User: The target is a bacterial Rieske (2Fe-2S) protein.

Target sequence: MKIKICRQQDLAEGSVRTAKVLARTIAVIRIDGELYGLEADCKHMKASIARGKIEGHTITCPAHGWQYDIRTGACLNEPWAQLKTFPVVVEDGQVCVEVSV

Starting binder: SPIDPEEADEYIDGFKDFIELYPNDIQEEMLKLGRKAIKQGHRDIAQRVLDLFPEFKREGKPYSEEHMKKMKEILAQ

Predicted complex (target, then binder):
């Protein structure tokens, strides 16, 4: 299902927007004009990555410093830790994420 | 991926939260969770999903006889 997150104009470059959708909190991130959707809960302690520092395509969870590749959801610190990724589309000026059970 | 009880609770809460905004999509996701639960031997989770349909009806929320019938068929397997 497609869920509307925000207007395209409300998601600034390098910013993060979150929404709770079904069983998940999803972060939508704009980097270099591209939109990425990630699970927002860090695999270490379930702290949100949404306020984490972004450097290039890396987001650092503020709780314990675990780093994730925004493009893939892969954790740079622990190979087994993977954030689920979600397709992001823009429809009628709205940023939408594709979510499924 | 295996369903655990906490994950099932979160899906069910999400169905209740989104049923009015996305009635057809949510009922399709309910069938998907029900099928997944049966495949994994979690008939209790599938029953919890079926029980949402009369709850939605009682609360005046969107309710599809066709989706409820499909969910009953899933539980009959």
């Amino acid at each position: 299902m497609k869920i509307k997150i925000c207007r395209q104009q409300d998601l600034a470059e390098g910013s993060v927007r979150t929404a709770k959708v079904l069983a998940r909190t999803i972060a939508v991130i704009r980097i270099d004009g591209e939109l990425y959707g990630l699970e927002a809960d860090c695999k270490h302690m379930k702290a949100s990555i949404a306020r984490g520092k972004i450097e290039g395509h890396t987001i650092t969870c503020p709780a314990h410093g675990w780093q994730y590749d925004i493009r893939t959801g892969a954790c740079l610190n622990e190979p087994w830790a993977q954030l689920k990724t979600f397709p992001v589309v823009v429809e009628d000026g709205q940023v939408c994420v594709e979510v499924s059970v | 991926s295996p369903i655990d009880p906490e994950e099932a609770d979160e899906y069910i809460d999400g169905f209740k939260d989104f049923i009015e905004l996305y009635p057809n999509d949510i009922q399709e996701e309910m069938l998907k969770l029900g099928r997944k639960a049966i495949k994994q031997g979690h008939r209790d989770i599938a029953q919890r999903v079926l029980d949402l349909f009369p709850e939605f009806k009682r609360e005046g929320k969107p309710y599809s006889e066709e989706h409820m019938k499909k969910m009953k068929e899933i539980l009959a397997q």

All structures and effects on binding here are a model's predictions, not measurements.

Do the binder replacements E7->R and Y22->Q together favour or disfavour binding?

Expert: They are predicted to disfavour it, so the starting design remains the current lead. Binder E7 grazes target R24, and the loop residue Y22 rests on target M1 and I3. The variant has no reliable pose. Charge repulsion or the loss of ring packing could be responsible.

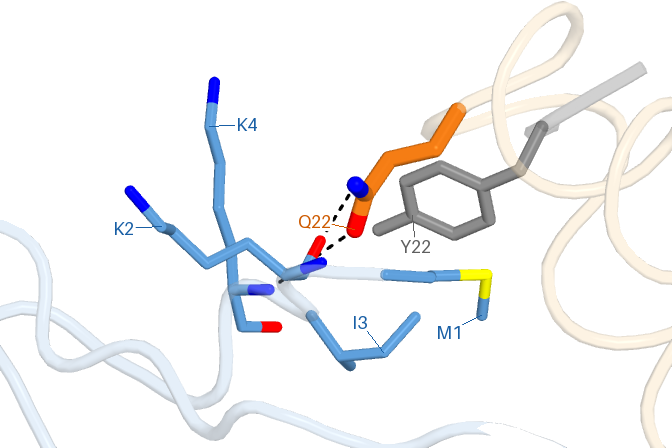
Y22->Q near target M1, K2, I3 and K4, with the old side chain gray, the new one orange and target residues blue. In every panel, a dashed line is a polar contact in that particular model; a bond that most other predictions lack is treated as absent in the text.

User: Would I regret ordering G14->A with E29->K?

Expert: Probably; predicted binding gets far worse. Binder G14 only brushes target L22, but E29 in helix 2 lies against target V101 and hydrogen-bonds to its backbone and to S100. The variant cannot be placed confidently. Reversing that charge may disrupt the hold on the target's tail, though neither replacement is tested alone.

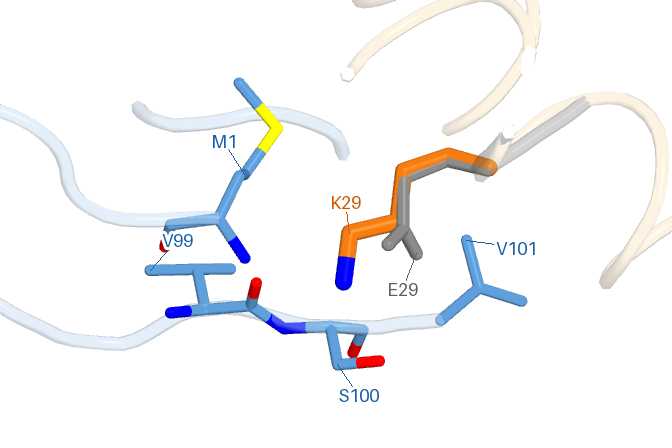
E29->K laid onto the earlier design's pose, near target M1, S100 and V101.

User: Should I expect Y11->F with G14->D to leave binding intact, or change it?

Expert: Expect it to stay intact; the current lead is retained. In helix 1, F11 loses tyrosine's hydrogen bond to target R24, still touches L22 and V101, and adds A23. Binder D14 hydrogen-bonds to the backbone of target L22 and A23. Gains and losses may cancel.

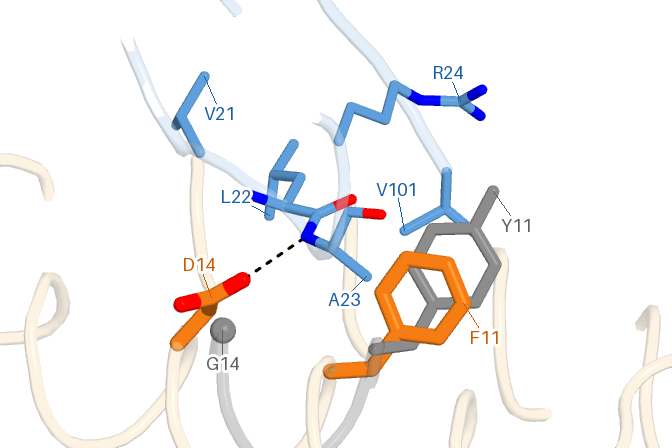
Y11->F and G14->D beside target L22, A23, R24 and V101.

User: Where does the variant with E10->F and F18->L land relative to the current lead?

Expert: On par in the predictions, so it is not adopted. Binder F10 rests on target A23 as the glutamate does. The smaller L18 gives up target V21 and L22 and scarcely reaches I3. New contacts elsewhere may compensate, including a hydrogen bond from binder Y22 to target K4's backbone.

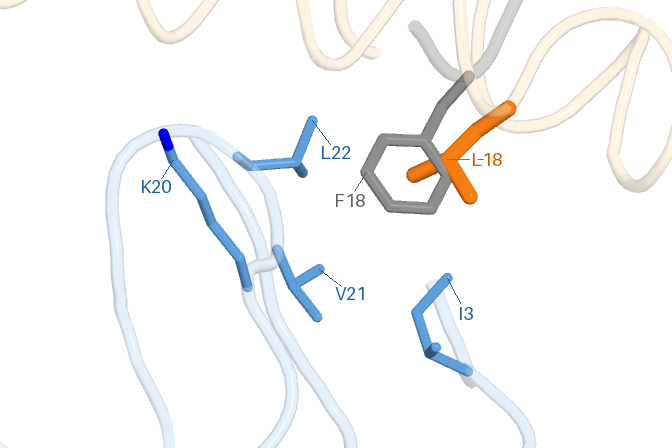
F18->L near target I3, K20, V21 and L22.

User: Does Y11->M alone favour or disfavour binding?

Expert: It disfavours binding in the model. Binder Y11 nestles against target L22 and V101 and hydrogen-bonds to R24, whereas methionine yields no dependable pose. Since phenylalanine is tolerated alongside G14->D, the ring probably matters more than the hydroxyl.

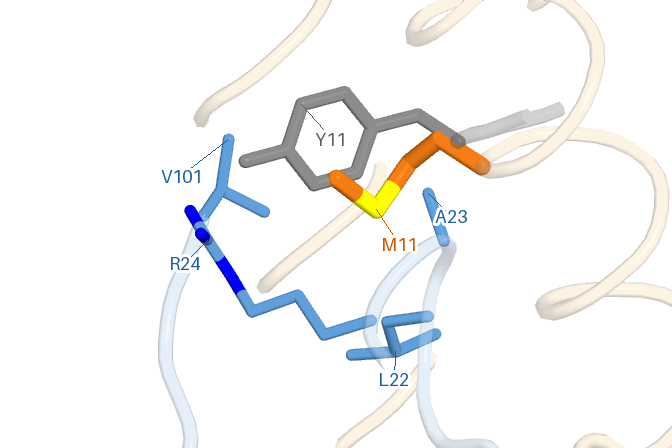
Y11->M beside target L22, A23, R24 and V101.

User: Is E10->R something I'd regret ordering?

Expert: No, it improves predicted binding and becomes the current lead. In helix 1, R10 keeps the contact with target A23 and adds a hydrogen bond to its backbone, plausibly because arginine can donate to a carbonyl and glutamate cannot. Binder Y22 also bonds to target K4's backbone, and binder E29 reaches target M1.

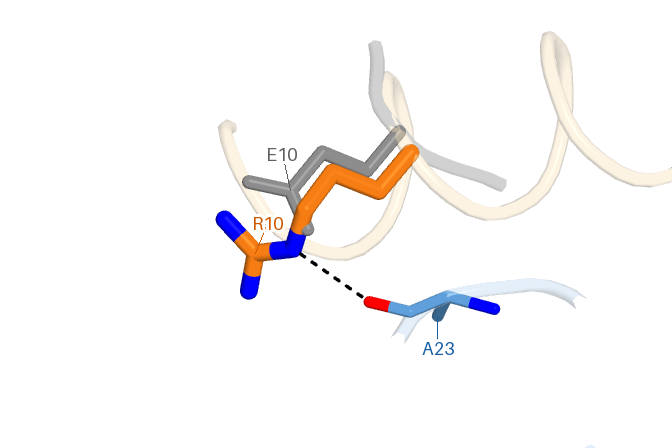
E10->R next to target A23.

User: Would Y11->D with E29->R leave binding intact, or change it?

Expert: Change it, much for the worse, by prediction. In the current lead, Y11 covers target L22, A23 and V101, while binder E29 engages target M1, S100 and V101. No convincing pose remains. Placing a charge against nonpolar side chains is probably costly, and the reversal at binder position 29 may add to that.

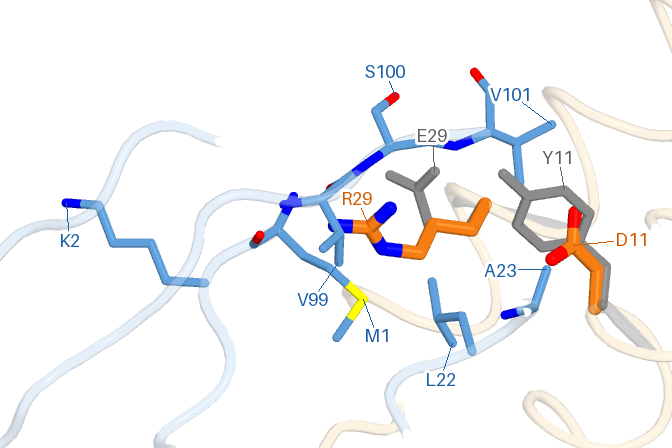
Y11->D and E29->R laid onto the earlier design's pose, near target M1, L22, A23, S100 and V101.

User: Where does M68->L land against the current lead?

Expert: Below it, as modelled. This position in binder helix 4 makes no lasting target contact with either side chain, so the contacts don't explain the drop.

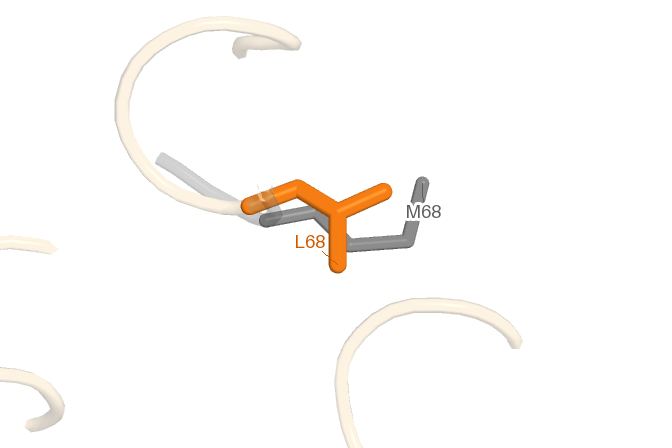
M68->L, with no target residue close enough to draw.

User: Do N24->K and A37->L favour or disfavour binding?

Expert: They favour predicted binding, and both join R10 in the current lead. Neither helix 2 position steadily touches the target before or after, and binder E29 loses its contact with target M1. The interface offers no clear reason for the gain.

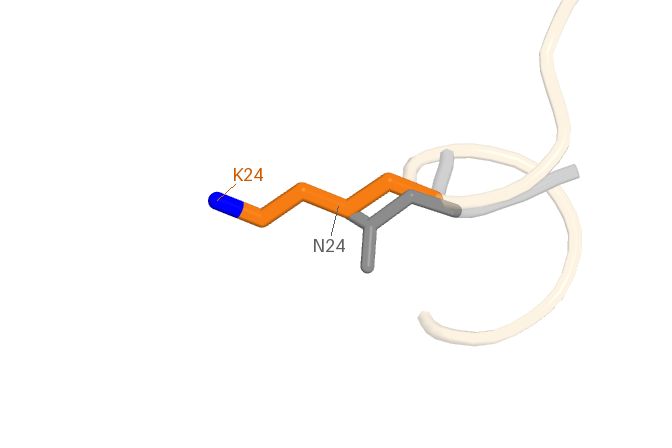
N24->K, with no target residue in drawing range.

User: Would I regret ordering Y11->M with L33->M?

Expert: Probably; computed binding falls sharply. Binder Y11 and L33 both lean on target V101, with the ring also covering target L22 and A23. The variant's placement is uncertain. Flexible methionines may fit this patch poorly; Y11->M already hurts alone, but the share of L33->M is unknown.

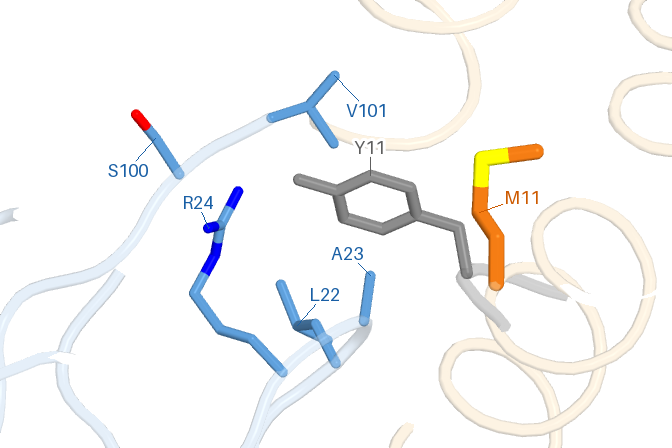
Y11->M laid onto the earlier design's pose, near target L22, A23 and V101.

User: Should I expect D25->F to leave binding intact?

Expert: No, expect a large change for the worse. In helix 2, D25 sits against target M1, and phenylalanine leaves no trustworthy pose. Although a ring can suit a methionine neighbour, this spot may need something small or negatively charged.

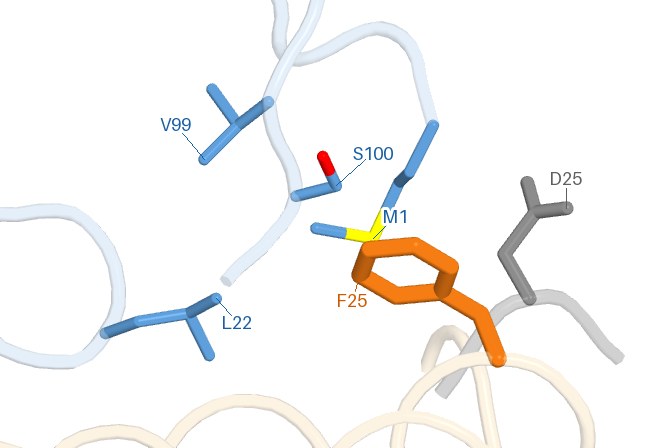
D25->F near target M1, L22, V99 and S100.

User: Where does K32->V land relative to the current lead?

Expert: Far below it in predicted binding. From helix 2, K32 lies along target V101 and hydrogen-bonds to its backbone. The variant cannot be positioned reliably, perhaps because valine lacks both the reach and the hydrogen-bond donor.

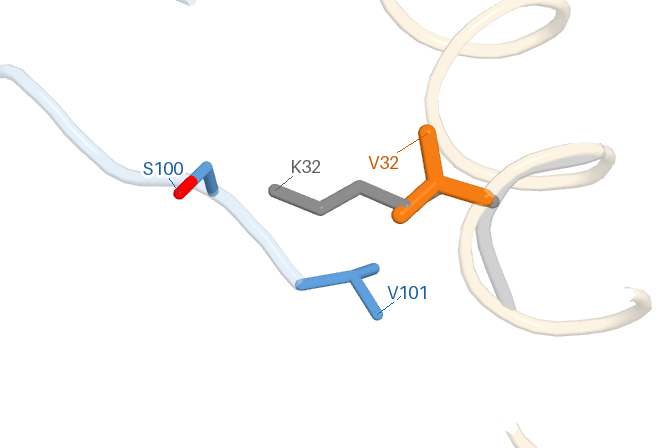
K32->V laid onto the earlier design's pose, beside target S100 and V101.

User: Does D9->E with M68->L favour or disfavour binding?

Expert: The pair is predicted to favour it, and both enter the current lead. Neither position has a steady target contact, though binder F18 gains packing against target L22. M68->L alone does worse in an earlier design, so the benefit could come from D9->E, the combination or the changed background.

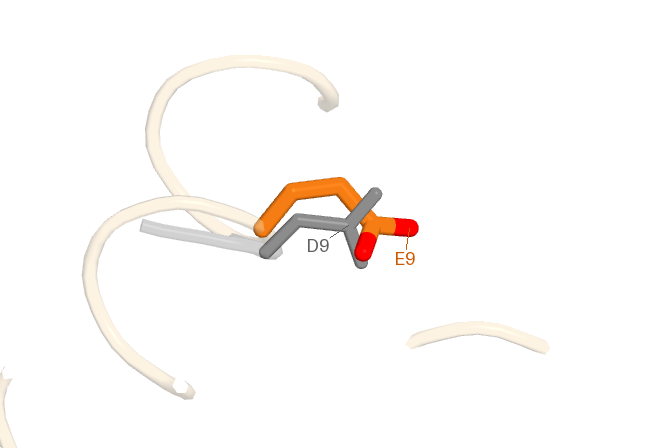
D9->E, with no target residue near enough to show.

User: Is E7->D with Y11->I an order I'd regret?

Expert: Probably; modelled binding gets much worse. Binder E7 now forms a salt bridge with target R24, and binder Y11 spans target L22, A23 and V101. No credible pose emerges for the variant. Aspartate may be too short for the bridge, and branched isoleucine may be a poor substitute for a flat ring.

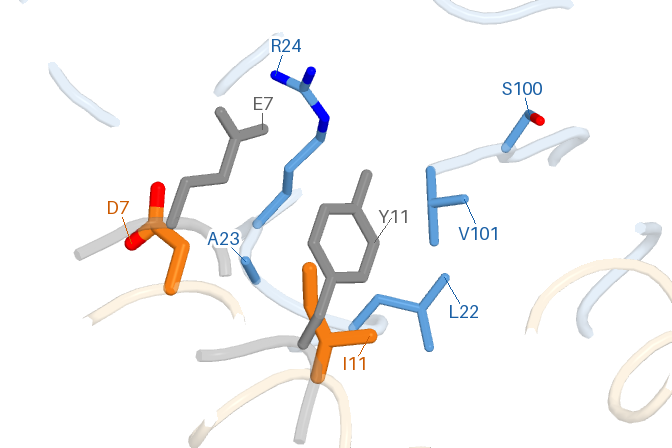
Y11->I and E7->D near target L22, A23, R24 and V101.

User: Would D13->E with P54->E leave binding intact, or change it?

Expert: Change it for the better, according to the prediction, and both pass into the current lead. These positions in binder helices 1 and 3 have no persistent target contact before or after. Glutamate suits helices better than aspartate or proline, so a steadier fold is one possible explanation.

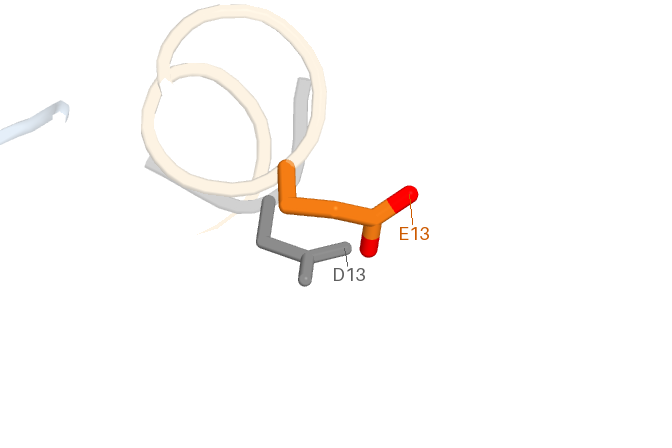
D13->E, with no target residue close enough to appear.

User: Where does the variant with Y22->V and K32->H land?

Expert: Far below the current lead, as computed. Binder Y22 covers target M1 and I3 and bonds to K4's backbone, while binder K32 bonds to target S100 and V101. The variant has no well-defined pose. Both new side chains may fall short of those partners, but their effects cannot be separated.

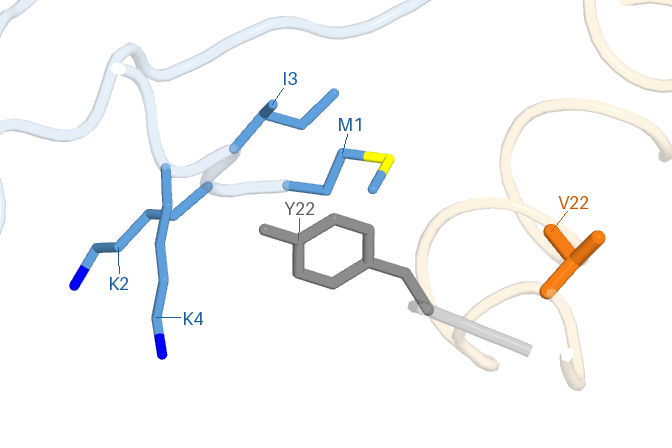
Y22->V laid onto the earlier design's pose, near target M1, I3 and K4.

User: Do R10->L and K32->E favour or disfavour binding?

Expert: They disfavour predicted binding, so the current lead stands. Binder L10 still touches target A23, and binder E32 still touches target V101, but both positions lose their hydrogen bonds. This suggests that packing alone does not make up for those bonds or the positive charges.

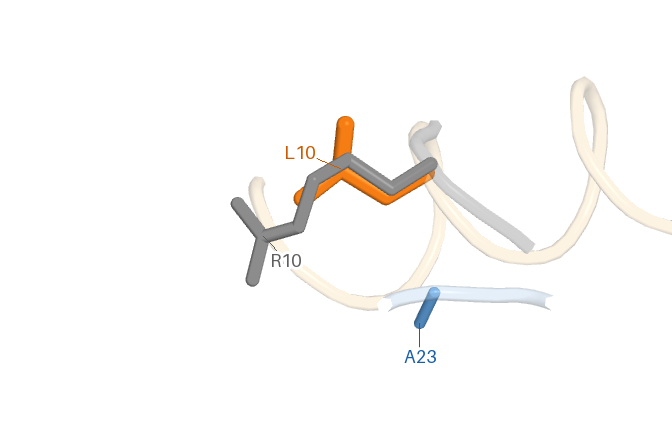
R10->L next to target A23.

User: Which design is best overall, and what does this target want from a binder?

Expert: The best design carries D9->E, E10->R, D13->E, N24->K, A37->L, P54->E and M68->L. It is predicted to bind far better than the start, with a confidently modelled interface.

Final sequence: SPIDPEEAERYIEGFKDFIELYPKDIQEEMLKLGRKLIKQGHRDIAQRVLDLFEEFKREGKPYSEEHLKKMKEILAQ

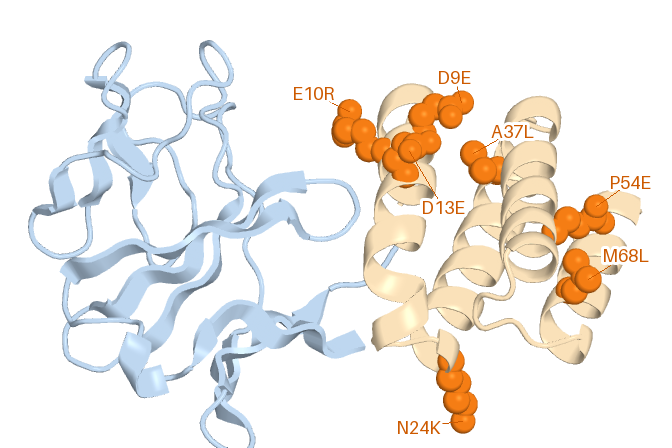
The whole final complex, with the target pale blue, the binder pale orange and side chains that differ from the start as orange spheres.

The predictions favour aromatic binder residues over the target's nonpolar patch: Y11 and F15 on target L22 and V101, F18 on target I3, V21 and L22, and Y22 on target M1 and I3. The case for a ring is strongest at binder position 11, whereas leucine at 18 is tolerated in one paired variant. Alongside, they favour a long hydrogen-bond donor, binder R10, at target A23's backbone, and retain acidic binder E7 opposite target R24.

Binder helix 2 holds the target's two ends. Its small, acidic D25 and nonpolar I26 meet target M1, while its E29, K32, L33 and K36 surround target V101, combining packing with hydrogen bonds from the long polar side chains.

The predictions argue against losing the ring at binder position 11, putting a bulky ring at 25 or shortening K32 to valine. Positive residues at 29 and smaller ones at 22 also look unfavourable, though that evidence comes only from paired replacements. Most retained replacements make no steady target contact, so positions outside the interface deserve attention too.